Client: The target is a PARP catalytic domain-containing protein from Panagrolaimus.

Target sequence: MDNGKDFIRGGKRYSRPIGCKRYAIKVDGKYDNNKWLGSNGHDDEWPVAYHGTKENNSHDITKDGFDLSKCTRFAYGKGIYCTPDPETARKYAKEYVFQGKTYHLIFQTRVNPKTMVVVKEAGDDGLGEYWILPEGGHIRPYGVCVYPL

Starting minibinder: LKKTENPLGNDNVFPYETEDDGPDYVGLDKSKSGKYRYLLDLDDNKIYAWNIDTDELELVKEDVYTVTLSTLDGKKALAVTDFDDNVELIILKE

This is the structural model for those sequences.
């Protein structure tokens, strides 16, 4: 019944995104280990966050992860932006066309809690928190969420 | 699980989709024949072998902390650690 089942990932609340189809990104061989992707409450786990972008770089992100040099909007300081709220990430998503249908595409990621900075708290504007990471290796995509429009 | 063409059309995204009530899966490796796809279920920390022909999931390992691709006796394997740092090598199905 409640598809928003609560989990803890990297010491932070995670609720599964609803209303989308989810696809795994290949992660094996890209990082030193997969401890950051854990879901058992271990101290090495990284929290979940979402990234939406208007830029046409989705293929590069699935291949190589994020690259700070390709980021262009820094309203709250330089960094790679993400949010724990998938609906907030969707506001930054480009419309994506696949097989004649239009979607919002956002990345599901894990982010390094030791370098992550909260730069905007959830507020009256209906938007969730904004987080930034200092470079690409600190925010790691593991899934793609595809929302039909 | 539903096998489908991935929305980005590249090999970096696994060709299956999960709906609202399905867990977050991570694709690990496939058997030599390609019949079985090995998946880590991030909701319950278990590894399953997914038979793509029958759509059956077989439980392979519980209490998974880490998993790495490996080989044993010339065959594909998973090197799995539990939370007590015990390591098991699990040979993939043919």

Consultant: Every structure and outcome discussed here is computed, and none has been measured.

Client: What does D24Q do to the binder?

Consultant: It is predicted to bind worse. The binder's loop residue Asp24 makes a hydrogen bond to the target's Tyr14 and a salt bridge with its Arg22. Glutamine yields no reliable pose to inspect, but losing a negative charge beside an arginine is a plausible cause.

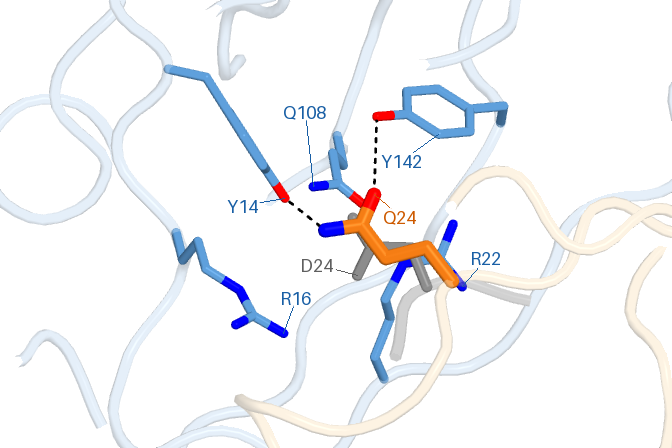
D24Q near the target's Tyr14, Arg16 and Arg22, with the old side chain gray, the new one orange and target residues blue. Each close-up shows one of several predicted models, with close polar atoms joined by dashes; the description keeps to bonds found in a majority of the models.

Client: How about L42Q, in another loop?

Consultant: That mutation is predicted to be harmless, with no real gain. Leu42 rests against the target's Leu37 and Tyr142. Glutamine keeps Leu37 and a backbone hydrogen bond to the target's Ser39, and gives up Tyr142 while bonding to Arg110 and the Gly38 backbone. The polar contacts may simply offset the lost packing, and the parent stays.

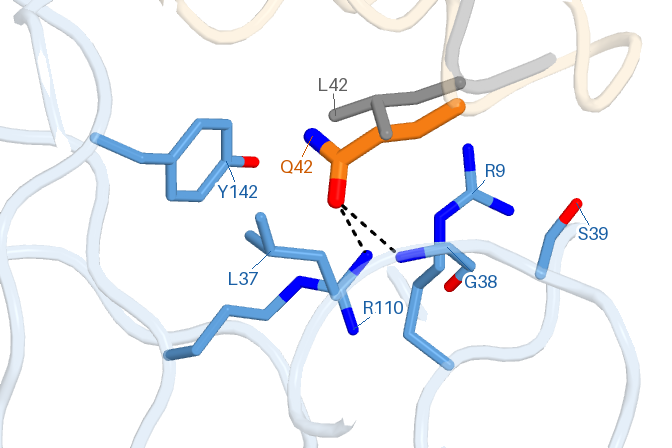
L42Q among the target's Leu37, Gly38, Ser39, Arg110 and Tyr142.

Client: And T18Y?

Consultant: The change is computed to be unfavorable. The binder's Thr18, in a loop, lies against the target's Arg22, and their backbones share a hydrogen bond. The tyrosine version cannot be placed with confidence. Perhaps threonine's compact, branched side chain suits the extended backbone this pairing needs.

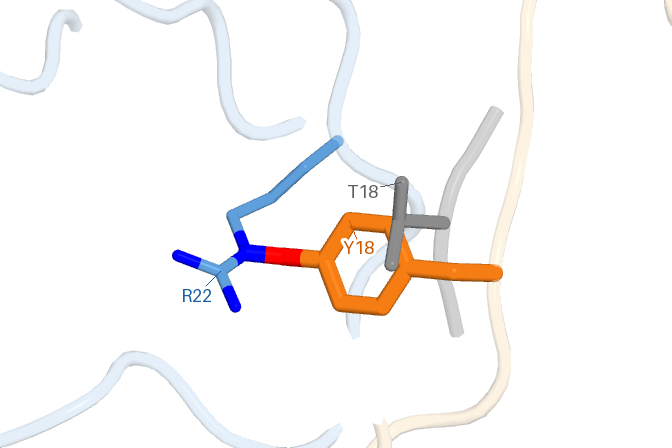
T18Y beside the target's Arg22.

Client: What happens with D43W?

Consultant: Worse binding is predicted. From its loop, the binder's Asp43 forms salt bridges with the target's Arg9 and Arg16. The mutant's pose is too uncertain to read, but a bulky, neutral ring probably cannot replace a carboxylate between those positive charges.

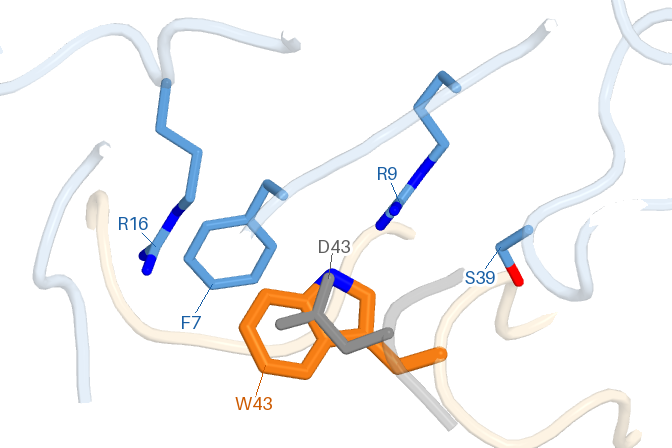
D43W near the target's Phe7, Arg9, Arg16 and Ser39.

Client: Back at position 42, what does L42M do?

Consultant: It is computed to be neutral, so leucine remains. Methionine reproduces the packing on the target's Leu37 and Tyr142 and the backbone bond to Ser39. Leucine, glutamine and methionine all keep that bond, which suggests it matters more than the exact side chain.

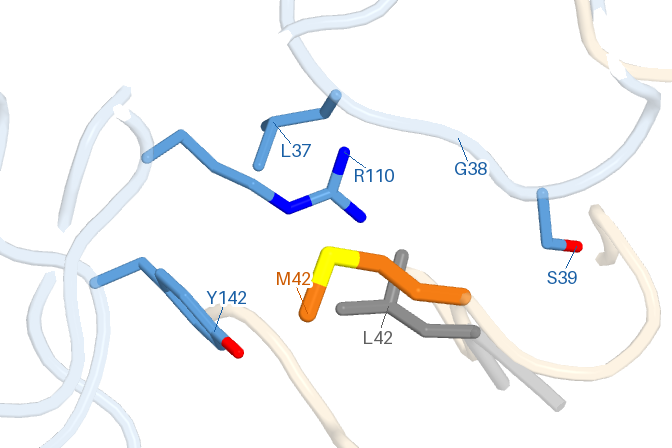
L42M beside the target's Leu37, Ser39 and Tyr142.

Client: What is the outcome for N10L?

Consultant: This design is predicted to bind better and becomes the parent. The binder's loop residue Asn10 offers a hydrogen bond to Thr62 on a target helix. Leucine instead settles against the target's Ser58, Tyr96, Leu105 and Val144, a largely hydrophobic patch whose burial likely outweighs that bond. The binder's Leu8 also shifts, leaving the target's His59 for Tyr23 and Phe98.

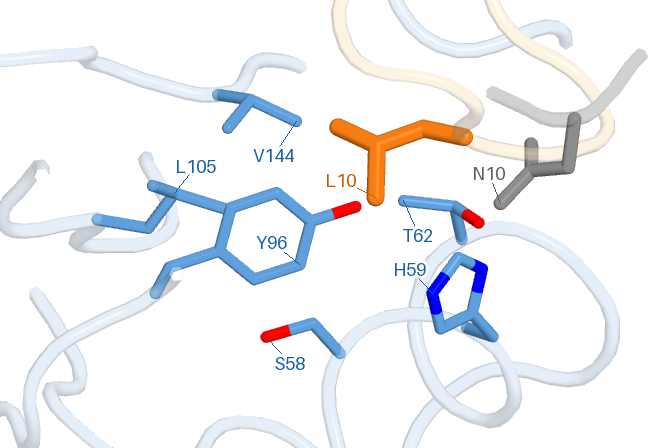
N10L, with the old binder laid onto the new pose, near the target's Ser58, Thr62, Tyr96, Leu105 and Val144.

Client: With Leu10 in place, how does V13F fare?

Consultant: It is predicted to be harmful. Val13, in the same binder loop, touches the target's Tyr23 and Thr62. Phenylalanine keeps Tyr23 and trades Thr62 for Val144, while the binder's Leu10 loses Val144 and its Leu8 loses Tyr23. The ring appears to compete with its neighbors for space.

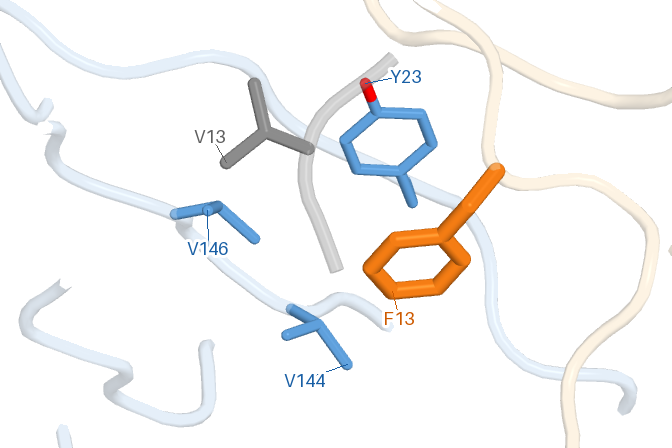
V13F, with the old binder laid onto the new pose, near the target's Tyr23, Val144 and Val146.

Client: And V67I, in the binder's fifth strand?

Consultant: Binding is predicted to stay about the same, and the mutation is not kept. Both residues bond to the target's Asn34 through their own backbone, so the extra carbon seems to have little to do.

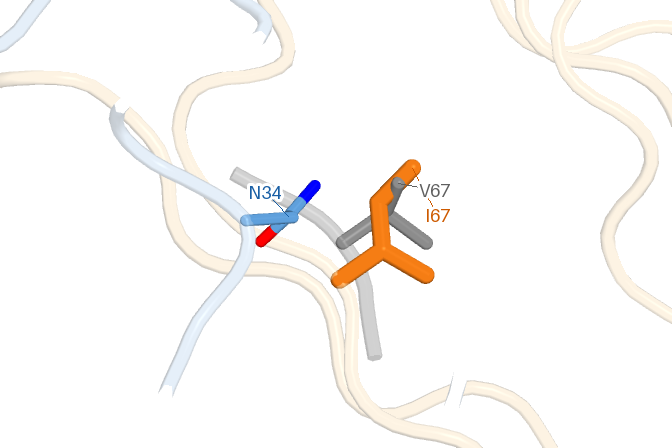
V67I beside the target's Asn34.

Client: What about T4W?

Consultant: The tryptophan version is predicted to bind worse. Thr4, in the binder's opening loop, only grazes the target's Tyr23. Tryptophan makes fuller contact, but the binder's Pro7, Leu8 and Val13 all come away from that tyrosine. One large side chain apparently displaces a better arrangement of smaller ones.

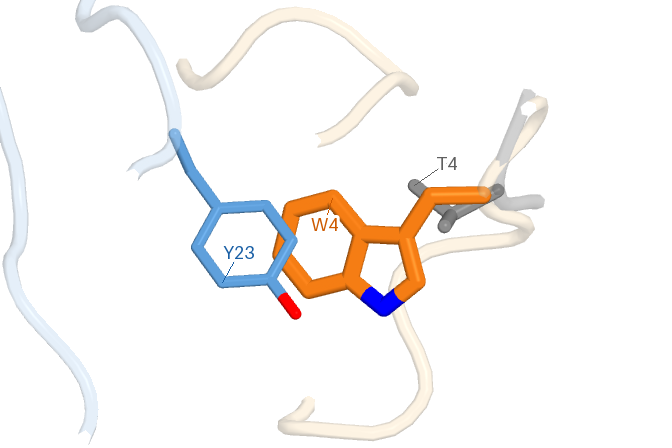
T4W beside the target's Tyr23.

Client: How does T18D compare with the parent?

Consultant: It is computed to be strongly unfavorable. The parent's Thr18 pairs backbones with the target's Arg22, whereas aspartate leaves no trustworthy pose. Despite its complementary charge, aspartate is poor at supporting an extended backbone, which could explain the result.

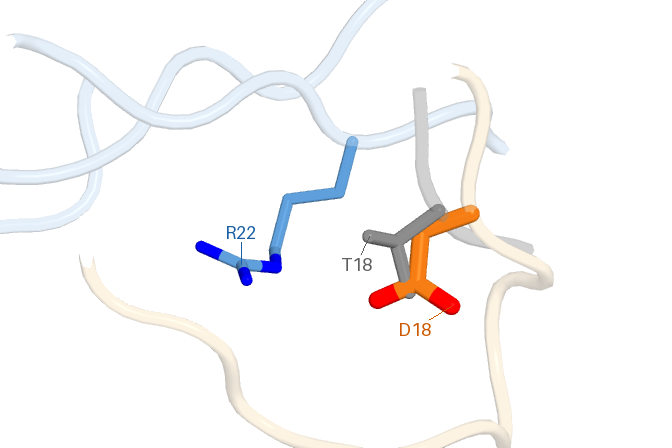
T18D next to the target's Arg22.

Client: Further along that loop, what does D20M do?

Consultant: The mutation is predicted to be harmful. The binder's Asp20 touches the target's Ile18 and hydrogen bonds with Gly19, Cys20 and Arg22. Methionine packs against the target's Pro17, Cys20, Arg22 and Cys145 without those bonds, and the binder's Glu19 and Gly22 lose their own backbone bonds to Arg22. The added packing seems a poor exchange for that polar network.

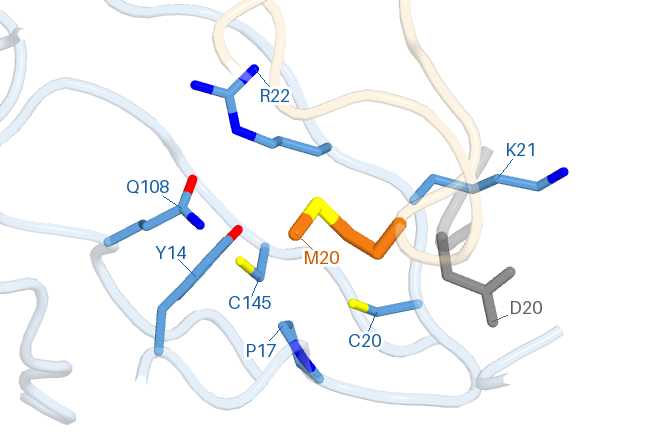
D20M among the target's Pro17, Cys20, Arg22 and Cys145.

Client: And L69V, in the fifth strand?

Consultant: That one is computed to be favorable, and Val69 joins Leu10 in the parent. Leucine only leans on the target's Asp28, while valine keeps the contact and adds a hydrogen bond from its own backbone. The shorter side chain may let the strand draw closer.

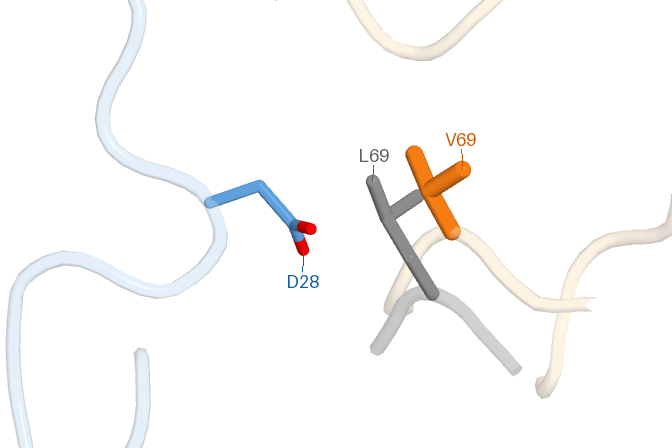
L69V beside the target's Asp28.

Client: What does the trial of V13Y show?

Consultant: It is predicted to bind far worse. Tyrosine retains valine's contact with the target's Tyr23 but not Thr62, and the binder's Glu19 loses a salt bridge to the target's Lys21. As with phenylalanine, the ring is probably too large, and its hydroxyl may be awkward to bury.

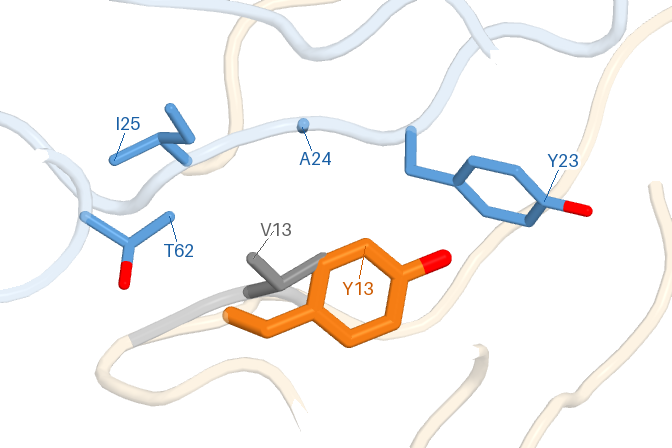
V13Y near the target's Tyr23, Ala24, Ile25 and Thr62.

Client: What about P23G?

Consultant: The swap is computed to be unfavorable. The backbone of the binder's Pro23 hydrogen bonds to the target's Arg22, but glycine only brushes Arg16 and Arg22. Farther away, the binder's Leu10 slips off the target's Ser58, His59 and Thr62. Proline's rigidity may be what holds this loop in position.

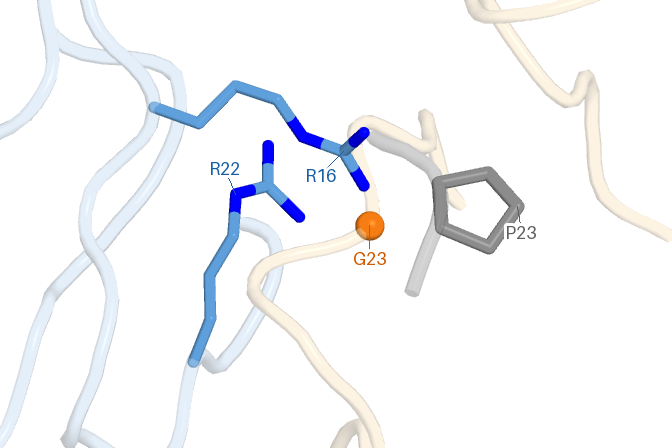
P23G near the target's Arg16 and Arg22.

Client: And R37Y, in the binder's second strand?

Consultant: It is predicted to be helpful and is carried forward. Neither arginine nor tyrosine makes a lasting contact with the target. Elsewhere, the binder's Thr4 gains packing on the target's Tyr23 and its Asp21 on Ile18, while other contacts fade. These shifts do not clearly explain the gain, which may come indirectly through the binder's fold.

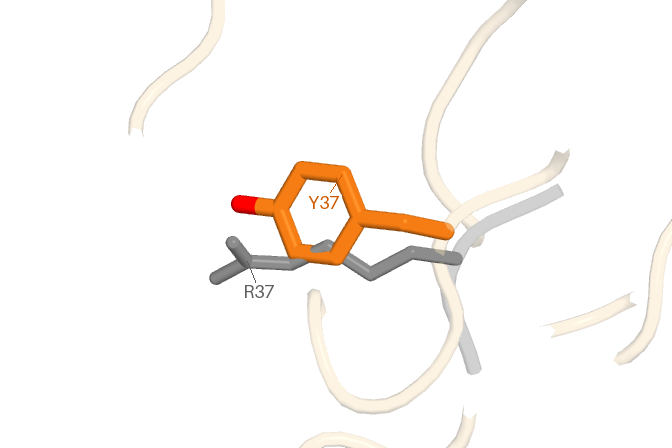
R37Y, with no target residue close enough to be drawn.

Client: How does T18D fare on this parent?

Consultant: Once again, much worse binding is predicted. This time the backbone bond to the target's Arg22 survives, but threonine's packing on that residue goes, and the binder's Phe14 loses its packing on the target's Ala24 and Ile25. With tyrosine also unfavorable, threonine's shape seems important for seating this stretch.

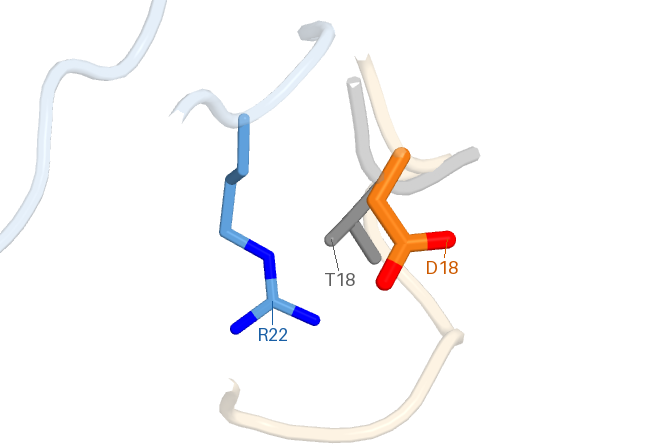
T18D alongside the target's Arg22.

Client: What does V67D do?

Consultant: The mutation is predicted to be harmless but no improvement, so valine stays. Aspartate preserves the backbone bond to the target's Asn34, as isoleucine does. The binder's Thr68 gains a hydrogen bond to the target's Asp28, while its Lys2 nears the like-charged target Lys21. Position 67 appears to contribute mainly its backbone.

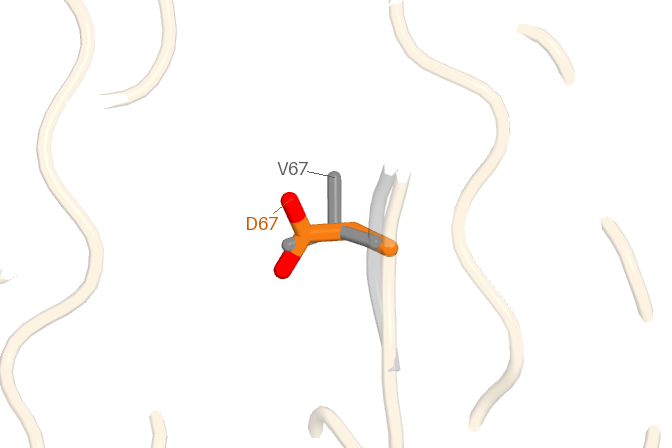
V67D, with no target residue near enough to be drawn.

Client: And P23Q?

Consultant: Glutamine is predicted to bind worse. Like glycine, it loses proline's backbone bond to the target's Arg22 and only skims Arg16 and Arg22. The binder's Asp21 also leaves the target's Ile18. Since both replacements fare poorly, the constraint of the proline ring is the likely missing ingredient.

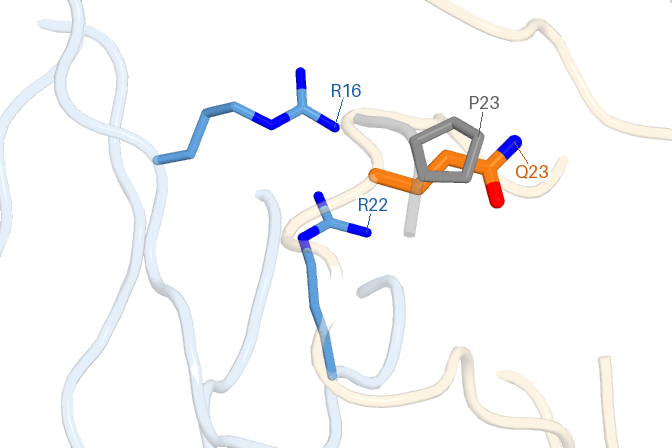
P23Q close to the target's Arg16 and Arg22.

Client: Which design comes out best overall?

Consultant: The one carrying N10L, R37Y and L69V. It is predicted to bind far better than the starting design, with a confidently modelled interface.

Its sequence: LKKTENPLGLDNVFPYETEDDGPDYVGLDKSKSGKYYYLLDLDDNKIYAWNIDTDELELVKEDVYTVTVSTLDGKKALAVTDFDDNVELIILKE

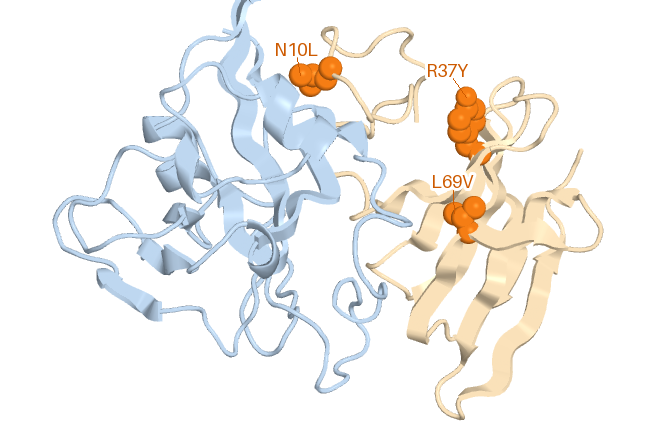
The whole final complex, with the target pale blue, the binder pale orange and the side chains that differ from the start as orange spheres.

Client: So what does this target want from a binder?

Consultant: The predictions favor a long loop that combines hydrophobic packing with backbone pairing. The binder's Leu8 and Leu10 cover the target surface around Tyr96, Phe98, Leu105 and Val144, and leucine is preferred to asparagine at position 10. The binder's Asn12, Phe14 and Thr18 pair backbones with the target's Lys26, Ala24 and Arg22. Small side chains suit binder positions 4, 13 and 18, with threonine favored at 18, and position 23 favors proline.

The predictions also favor keeping the binder's Asp24 and Asp43 facing the target's arginines, and its Asp20 bonded to the target's backbone. Valine suits binder position 69, and tyrosine suits 37 for unclear reasons. Binder positions 42 and 67 tolerate the substitutions tried, all of which preserve their backbone bonds. The changes to avoid are aromatic rings at 4, 13 or 18, aspartate at 18, replacing Pro23, and removing the charge at 20, 24 or 43.